Target, an RCK N-terminal domain-containing protein from Campylobacter sputorum: MQIIGDRLINYEPLTYTKNPSNLHEHIVFDYDEKNIQLALNSNLKFSLIVNDSYEAIMANALGAKFIIIKNENIIHEIQNLATYYLFDSKIAMIVNDKNDILRAIKLRIDAVIYRRAIKNGNF

Starting antibody Fv: VH: EVQLLESGGGLVQPGGSLRLSCAASGFTFSKYAMSWVRQAPGKGLEWVSAILAKGFVAYYADSVKGRFTISRDNSKNTLYLQMNSLRAEDTAVYYCARESLFAPVAFDLWGRGTLVTVSS VL: QSVLTQPPSVSAAPGQKVTISCSGSSSIGEISFASWYQQLPGTAPKLLIYDNSKRPSGIPDRFSGSKSGTSATLGITGLQTGDEADYYCGTADFDLSVHVFGGGTKLTVL

Backbone model:
Amino acid sequence: MQIIGDRLINYEPLTYTKNPSNLHEHIVFDYDEKNIQLALNSNLKFSLIVNDSYEAIMANALGAKFIIIKNENIIHEIQNLATYYLFDSKIAMIVNDKNDILRAIKLRIDAVIYRRAIKNGNF
Amino acid sequence: EVQLLESGGGLVQPGGSLRLSCAASGFTFSKYAMSWVRQAPGKGLEWVSAILAKGFVAYYADSVKGRFTISRDNSKNTLYLQMNSLRAEDTAVYYCARESLFAPVAFDLWGRGTLVTVSS
Amino acid sequence: QSVLTQPPSVSAAPGQKVTISCSGSSSIGEISFASWYQQLPGTAPKLLIYDNSKRPSGIPDRFSGSKSGTSATLGITGLQTGDEADYYCGTADFDLSVHVFGGGTKLTVL
Repeated sequence: MQIIGDRLINYEPLTYTKNPSNLHEHIVFDYDEKNIQLALNSNLKFSLIVNDSYEAIMANALGAKFIIIKNENIIHEIQNLATYYLFDSKIAMIVNDKNDILRAIKLRIDAVIYRRAIKNGNF
Repeated sequence: EVQLLESGGGLVQPGGSLRLSCAASGFTFSKYAMSWVRQAPGKGLEWVSAILAKGFVAYYADSVKGRFTISRDNSKNTLYLQMNSLRAEDTAVYYCARESLFAPVAFDLWGRGTLVTVSS
Repeated sequence: QSVLTQPPSVSAAPGQKVTISCSGSSSIGEISFASWYQQLPGTAPKLLIYDNSKRPSGIPDRFSGSKSGTSATLGITGLQTGDEADYYCGTADFDLSVHVFGGGTKLTVL
């Protein structure tokens, strides 16, 4: 399990945005085809917040670094897809504390991202 | 036109070998996971094998594991099934099936099938 | 031995409704991604329903799908004689890394 934003582990900051741009090394946005196209055309490093299995599959195919899932009820089915289809993208959960990490371990999530690692987002 | 066309079926003796081919056209073959699905005469559908889009990972039904090998050549838009140690229970129509990009575990395109008969 | 159990046959008159069940064995657990296929006599299967309830383009809305726990259901309303076919449910067993089909249901339109 990869850990992003721990105080003891070096990490690249992520920036939440509604408008992809090259001002940031690693952008995070909600799944949106227009913004994905802008990110791809500008060769930006991006991660996507997804709401269902379709968006997760497309996010992996489009080269997202992290597939971020806020709704824990769908994590198991998306993780099954990621394992079976060998996603290059990592399935990620936003966490605040140690209890959230223990929950992520039980869900067999690929990565946890501390909220503090994501700029401009109110998660 | 978007198509899958199977070939290579025929009559073979028990213990024999046969290689099936499936020619894909009208879509970007290298983006899709592919499967073989068989149907014995008068019976239901039985999934046989799948191969992921890049061709490095394959999955098999227990009934064919160790005897059948799925492969693909993305430069030729072709899926293959090498069938060794054939048995009478392998007699079936073999379908080539494409897995949907946005509907996992669903087969949205099928060929017309090729008949394999295993008989002495 | 199918891990997905379907009734062997169902029948109804033209214009009526019919449902076809697909029940997972206890070993398969919850069905996550159910699909349904129509096979007309002498033809290859055709996808009717994917992702439990979604229709591919070109499939009329009188075909419907639903899922509850370990069961999936295909509904057909406004039954037509051209609907006479075999119907299969399908899903994956992700623990075993395999796809599975139900045993099939023969629909007769009387």

The site is mostly helical, spanning target Ser53 to Met58 and Glu77 to Tyr85, plus a loop from Leu86 to Asp88. Binder residues are marked VH or VL, unmarked residues are the target's, and numbering runs sequentially along each chain. All structures and binding changes are computed, not measured. Each round mutates the parent, the best design so far.

## Round 1

Verdict on VH Y59M with VL F33K?

Prediction: Highly detrimental. The parent's VH Tyr59 hydrogen-bonds to the Tyr84 backbone, and VL Phe33 lies against Ser53, Glu77 and Leu81. Methionine lacks the hydroxyl and lysine the ring, but the variant cannot be placed reliably, so either loss could be responsible.

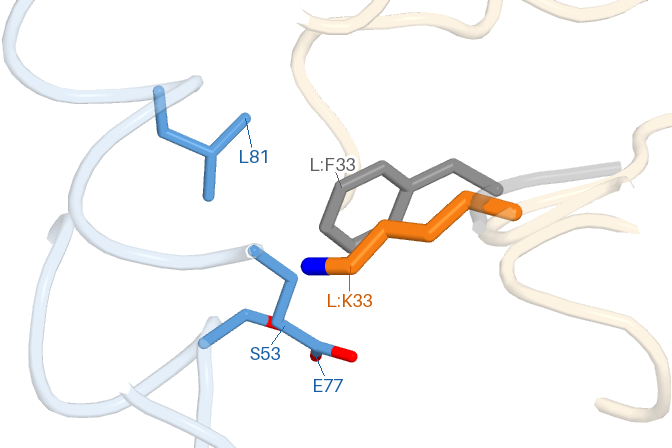
VL F33K on the parent's pose near Ser53, Glu77 and Leu81, with the old side chain gray, the new orange and target residues blue. Dashes in these pictures mark polar contacts in a single prediction; the description keeps to bonds found in a majority of the models.

## Round 2

Weaker or stronger: the binder with VH L52W and Y59M?

Prediction: Much weaker. In the parent, VH Leu52 nestles against Tyr85 and Leu86. Tryptophan may be too bulky there, while methionine again cannot donate a hydrogen bond to Tyr84. The new contacts are uncertain.

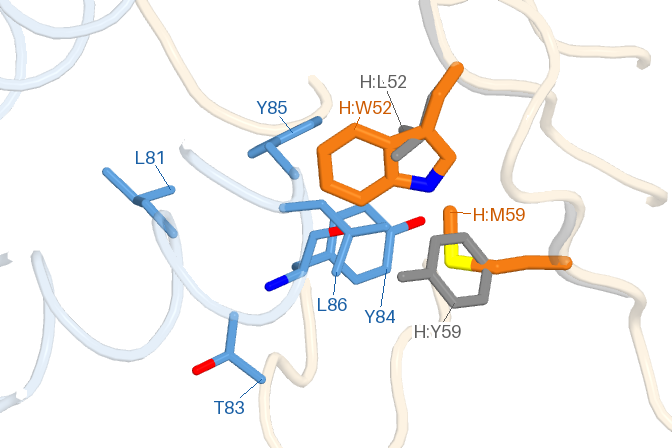
VH L52W and Y59M on the parent's pose, near Tyr84, Tyr85 and Leu86.

## Round 3

Does the variant with VH P104K and VL D51Q lose or gain affinity?

Prediction: It loses a great deal. VH Pro104 in CDR-H3 sits against Ile57, Leu81 and Tyr85, whereas VL Asp51 only grazes Ser53. No dependable pose emerges, but the proline's hydrophobic patch probably suits a charged lysine poorly.

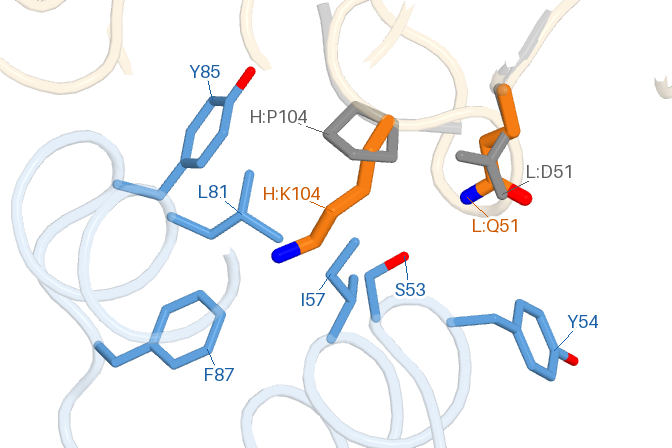
VH P104K and VL D51Q on the parent's pose, near Ser53, Ile57, Leu81 and Tyr85.

## Round 4

How do VH A33N and V57K alter recognition of the target?

Prediction: Recognition improves, and this becomes the parent. VH Asn33 brushes Tyr85, where alanine makes no lasting contact, and VH Lys57 keeps valine's packing against Leu86. Nearby, VH Leu52 reaches Tyr84, and VH Lys54 gains packing and a backbone hydrogen bond with Leu86. This closer CDR-H2 fit may outweigh lost contacts with Tyr54 and Glu77.

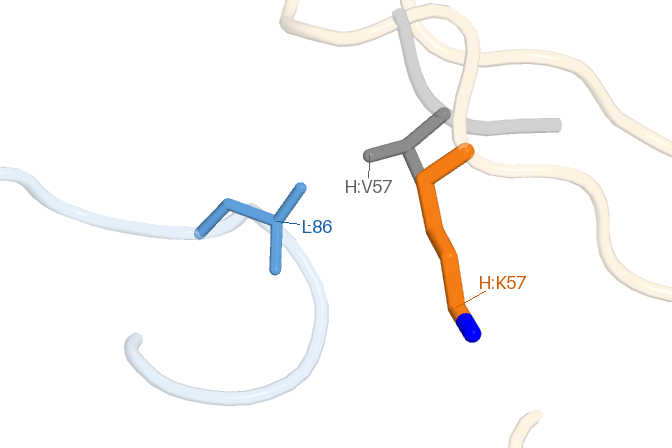
VH V57K beside Leu86.

## Round 5

In which direction do VH Y59R and VL S97Y push binding?

Prediction: Upward, and both are carried forward. VH Arg59 preserves the packing and backbone hydrogen bond at Tyr84, while the larger VL Tyr97 covers Thr83 as well as Tyr84. The Tyr54 and Glu77 contacts return, though others go, including a hydrogen bond to Asn80. Neither mutation can be credited alone.

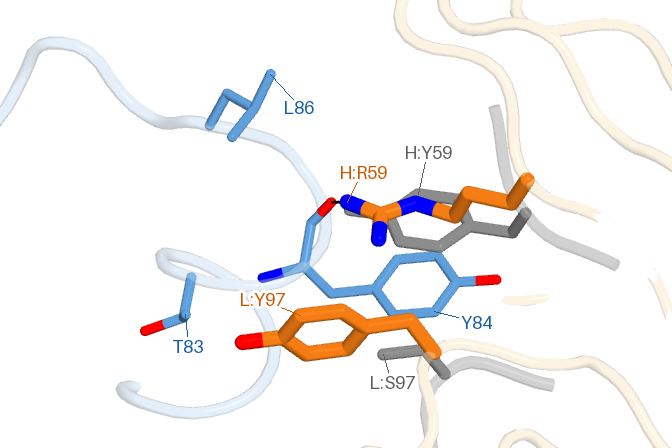
VH Y59R and VL S97Y with Thr83, Tyr84 and Leu86.

## Round 6

Is complex formation favoured or disfavoured by VH K57R and R59I?

Prediction: Strongly disfavoured. VH Ile59 still touches Tyr84 but cannot hydrogen-bond to its backbone. VH Arg57 bonds to the Thr83 and Tyr84 backbone instead, apparently without compensating.

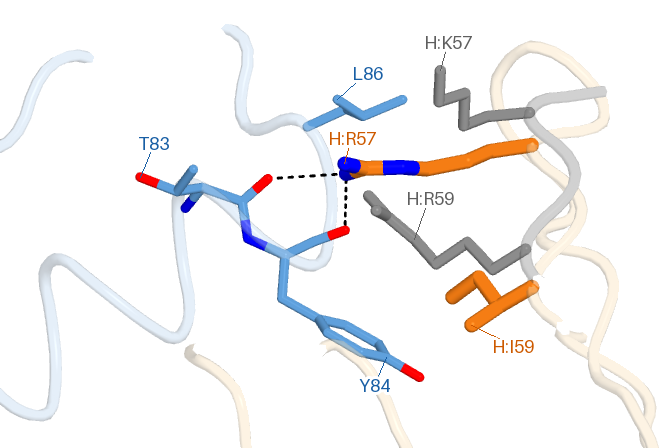
VH K57R and R59I with Thr83, Tyr84 and Leu86.

## Round 7

Verdict on VH R59Y with V105F?

Prediction: Very detrimental. VH Tyr59 keeps the bond to Tyr84, and VH Phe105 retains its backbone bond to Tyr85 while adding contact with Tyr84. However, VL Phe94 leaves Tyr84 and VH Phe102 leaves Tyr54, suggesting that the added bulk disturbs its neighbours.

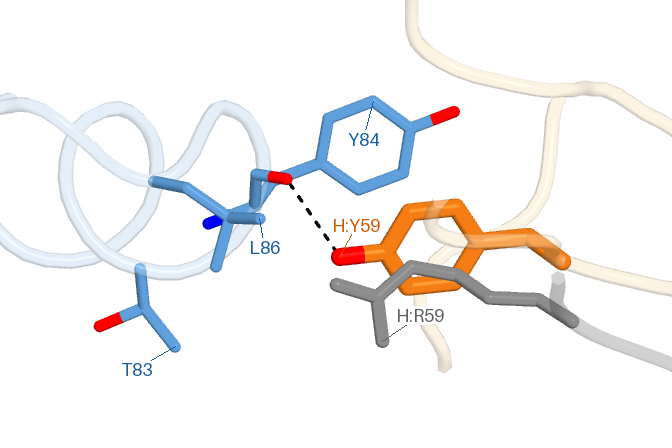
VH R59Y with Thr83, Tyr84 and Leu86.

## Round 8

Weaker or stronger: the binder with VH R59V and E99I?

Prediction: Far weaker. The parent's VH Glu99 hydrogen-bonds to Tyr85, and VH Arg59 to the Tyr84 backbone. Neither nonpolar replacement can do this, a plausible cause, although the variant's placement is unresolved.

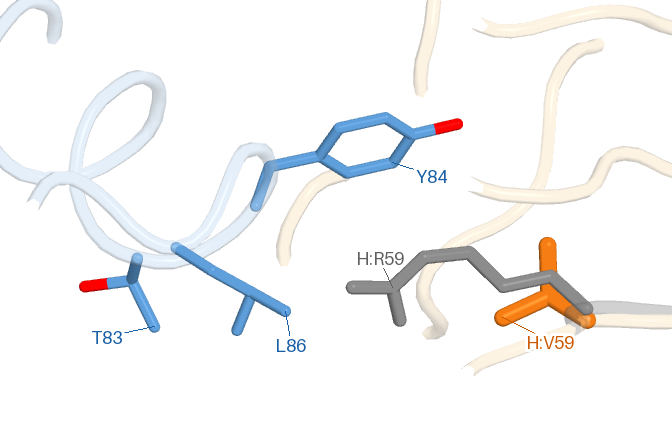
VH R59V on the parent's pose, near Thr83, Tyr84 and Leu86.

## Round 9

Does the variant with VL S32K and D51Y lose or gain affinity?

Prediction: It loses heavily. VL Lys32 forms a salt bridge with Glu77, and VL Tyr51 trades a hydrogen bond to Ser53 for packing against Tyr54. Meanwhile VH Phe102 loses Tyr54 and VH Pro104 loses Leu81, so the new contacts seem to come at CDR-H3's expense.

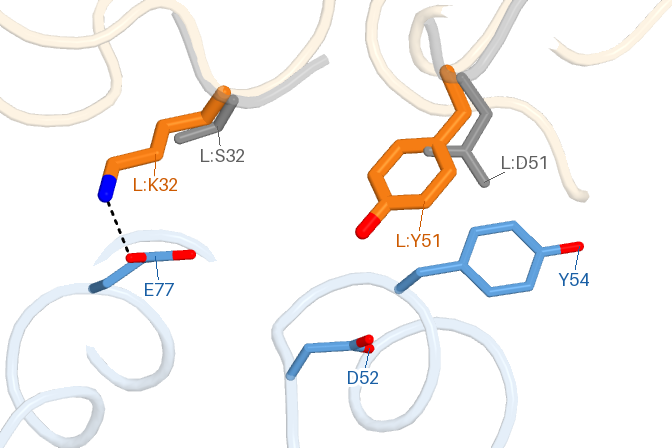
VL D51Y and S32K near Asp52, Tyr54 and Glu77, with the parent laid onto the new pose.

## Round 10

How do VH P104Q and VL F94L alter recognition?

Prediction: Recognition worsens sharply. Both original residues touch Leu81, with VL Phe94 also covering Asn80 and Tyr84. A flexible, polar glutamine and a smaller leucine may fit this surface poorly, but there is no trustworthy pose to check.

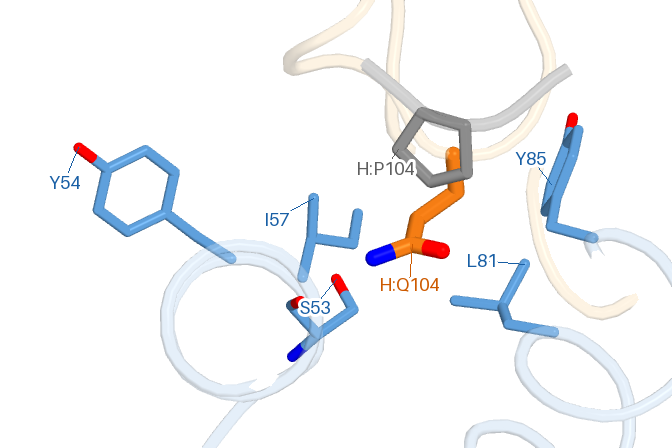
VH P104Q on the parent's pose, near Ile57, Leu81 and Tyr85.

## Round 11

In which direction do VH K54N and F102W push binding?

Prediction: Downward. VH Trp102 meets Tyr54 and Met58 just as phenylalanine does. The short, neutral VH Asn54 gives up both the Asp88 salt bridge and the Leu86 packing, which is the likelier cost.

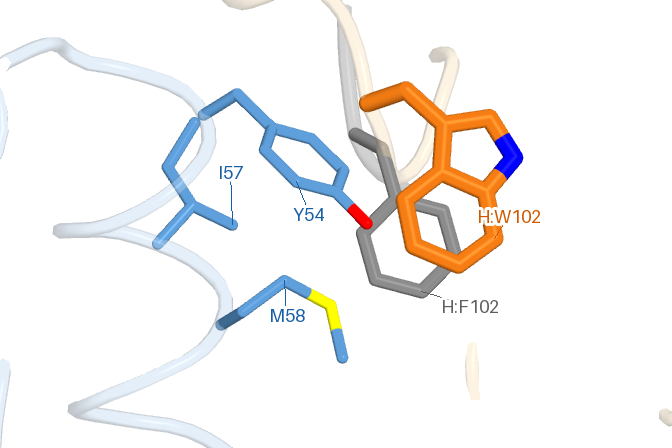
VH F102W with Tyr54, Ile57 and Met58.

## Round 12

Is complex formation favoured or disfavoured by VH E99G and VL F33Y?

Prediction: Heavily disfavoured. Glycine removes the side chain that hydrogen-bonds to Tyr85, and tyrosine adds a hydroxyl to a ring lying against Ser53, Glu77 and Leu81. Either could matter, and the resulting geometry is unclear.

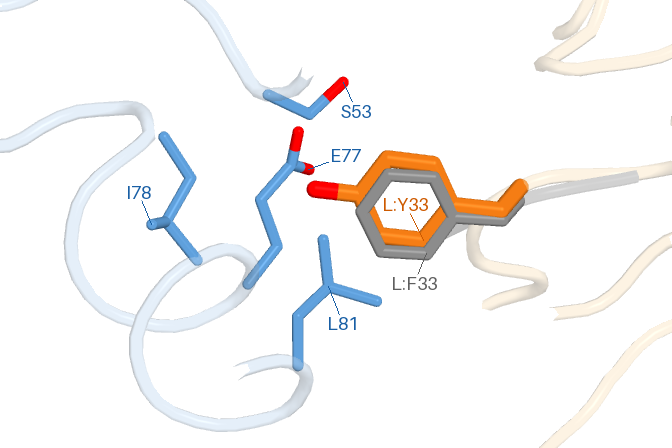
VL F33Y on the parent's pose, near Ser53, Glu77, Ile78 and Leu81.

## Round 13

Verdict on VH R59L with VL D51Y?

Prediction: Strongly detrimental. The replacements lie against Tyr84 and Tyr54 but forfeit hydrogen bonds to the Tyr84 backbone and Ser53. As in round 9, CDR-H3 loses contact with Tyr54 and Leu81. New bonds from VH Lys57 to Tyr84 and VL Asp95 to Asn80 appear insufficient.

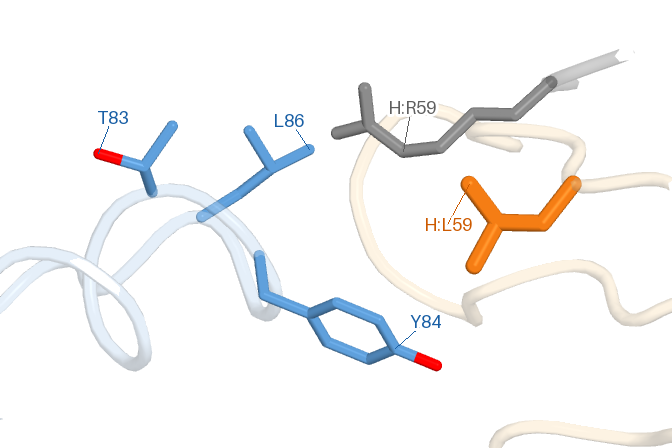
VH R59L with Thr83, Tyr84 and Leu86.

## Round 14

Weaker or stronger: the binder with VH N33D and VL F94V?

Prediction: Much weaker. VL Val94 keeps Asn80 and Leu81 but falls short of Tyr84. VH Asp33 still only skims Tyr85, now with a negative charge. The missing ring and the added charge may both contribute.

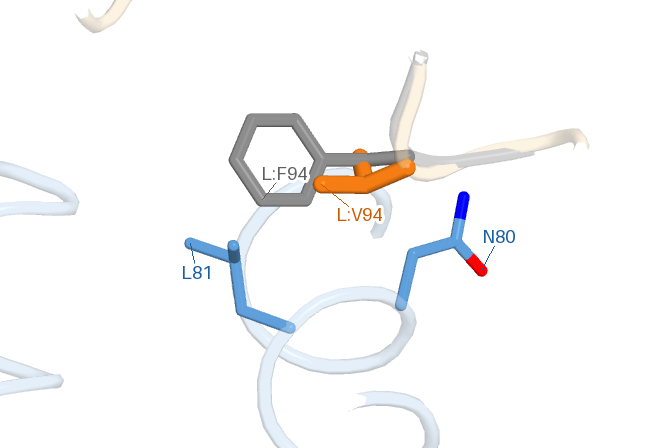
VL F94V near Asn80 and Leu81, with the parent laid onto the new pose.

## Round 15

Does the variant with VH K54L and VL S32N lose or gain affinity?

Prediction: It loses by a wide margin. VH Leu54 abandons Leu86 and Asp88 and merely grazes Ala61, while VL Asn32 drops a faint contact with Glu77. As in round 11, the missing salt bridge is a likely cause.

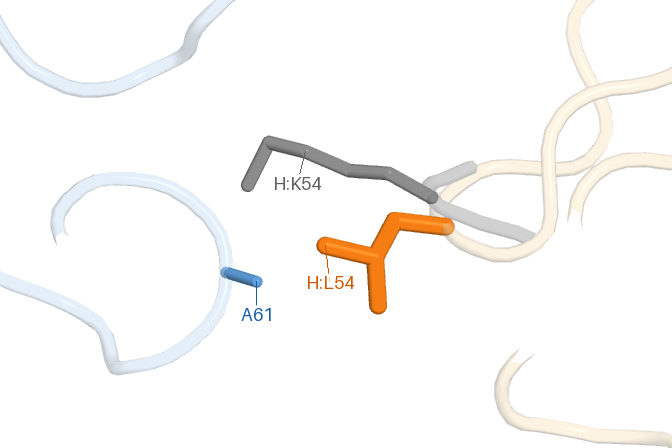
VH K54L near Ala61, with the parent laid onto the new pose.

## Round 16

How do VH F102L and VL A92I alter recognition?

Prediction: Recognition improves, giving a new parent. VH Leu102 holds Tyr54 and Met58 without an aromatic ring. VL Ile92 presses against Tyr84 and Tyr85, where alanine scarcely reaches Tyr84. Filling that space plausibly helps, though the mutations are not tested separately.

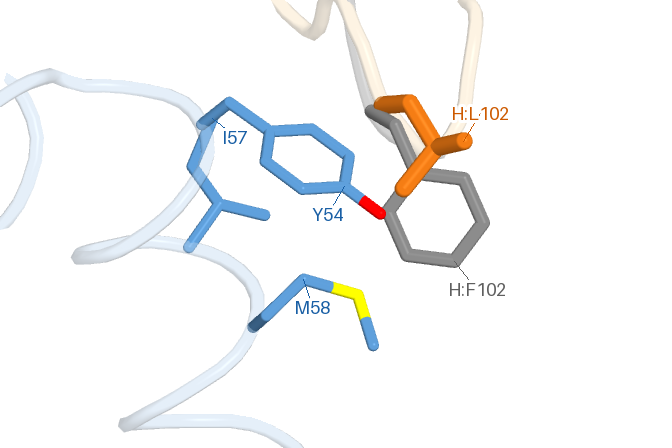
VH F102L with Tyr54, Ile57 and Met58.

## Round 17

In which direction do VH R59Y and S100D push binding?

Prediction: Nowhere much, so the parent stays. VH Tyr59 matches arginine's packing and backbone bond at Tyr84, and VH Asp100, like serine, makes no lasting contact. VL Ile92 loses Tyr85 at little apparent cost. Tolerance of tyrosine here points to VH V105F as the likelier problem in round 7.

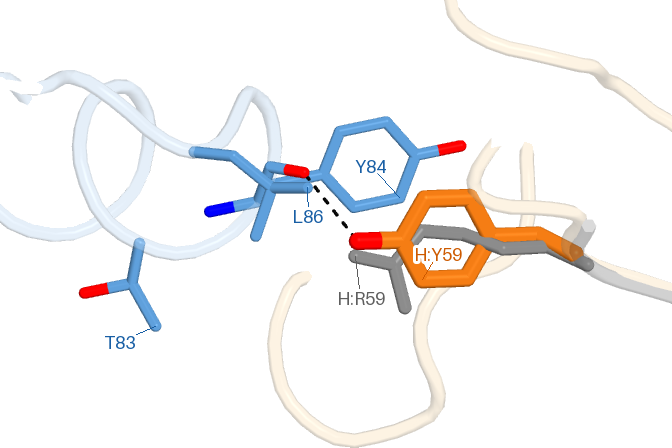
VH R59Y with Thr83, Tyr84 and Leu86.

## What does this target want?

The best design, from round 16: VH: EVQLLESGGGLVQPGGSLRLSCAASGFTFSKYNMSWVRQAPGKGLEWVSAILAKGFKARYADSVKGRFTISRDNSKNTLYLQMNSLRAEDTAVYYCARESLLAPVAFDLWGRGTLVTVSS VL: QSVLTQPPSVSAAPGQKVTISCSGSSSIGEISFASWYQQLPGTAPKLLIYDNSKRPSGIPDRFSGSKSGTSATLGITGLQTGDEADYYCGTIDFDLYVHVFGGGTKLTVL

It carries VH A33N, V57K, Y59R and F102L with VL A92I and S97Y. It is predicted to bind far better than the starting design, with a confidently modelled interface.

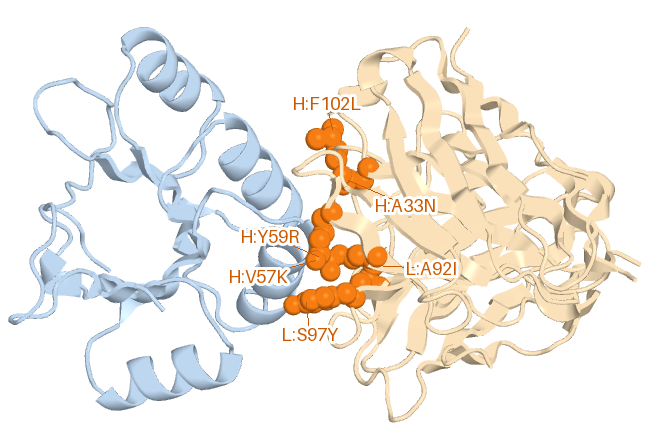
The final complex, with the target pale blue, the binder pale orange and mutated side chains as orange spheres.

The predictions favour surrounding Tyr84 and Tyr85 with both packing and hydrogen bonds. That means a donor at VH 59, arginine or tyrosine, for the Tyr84 backbone, with VL Ile92, Phe94, Tyr97 and His99 around the same residue. VH Glu99 and the VH Val105 backbone hold Tyr85. Along the loop, VH Leu52 and Lys57 cover Leu86, and VH Lys54 supplies a positive charge for Asp88. The remaining helical surface suits nonpolar side chains: VH Leu102, VH Pro104 and VL Phe33.

Since mutations come in pairs, individual lessons are inferences. The predictions argue against aliphatic residues at VH 59, removing the charge at VH 54 or 99, polar residues at VH 104 and shrinking VL Phe94. They also discourage large rings at VH 105 or VL 51, whose new contacts come with the loss of established ones.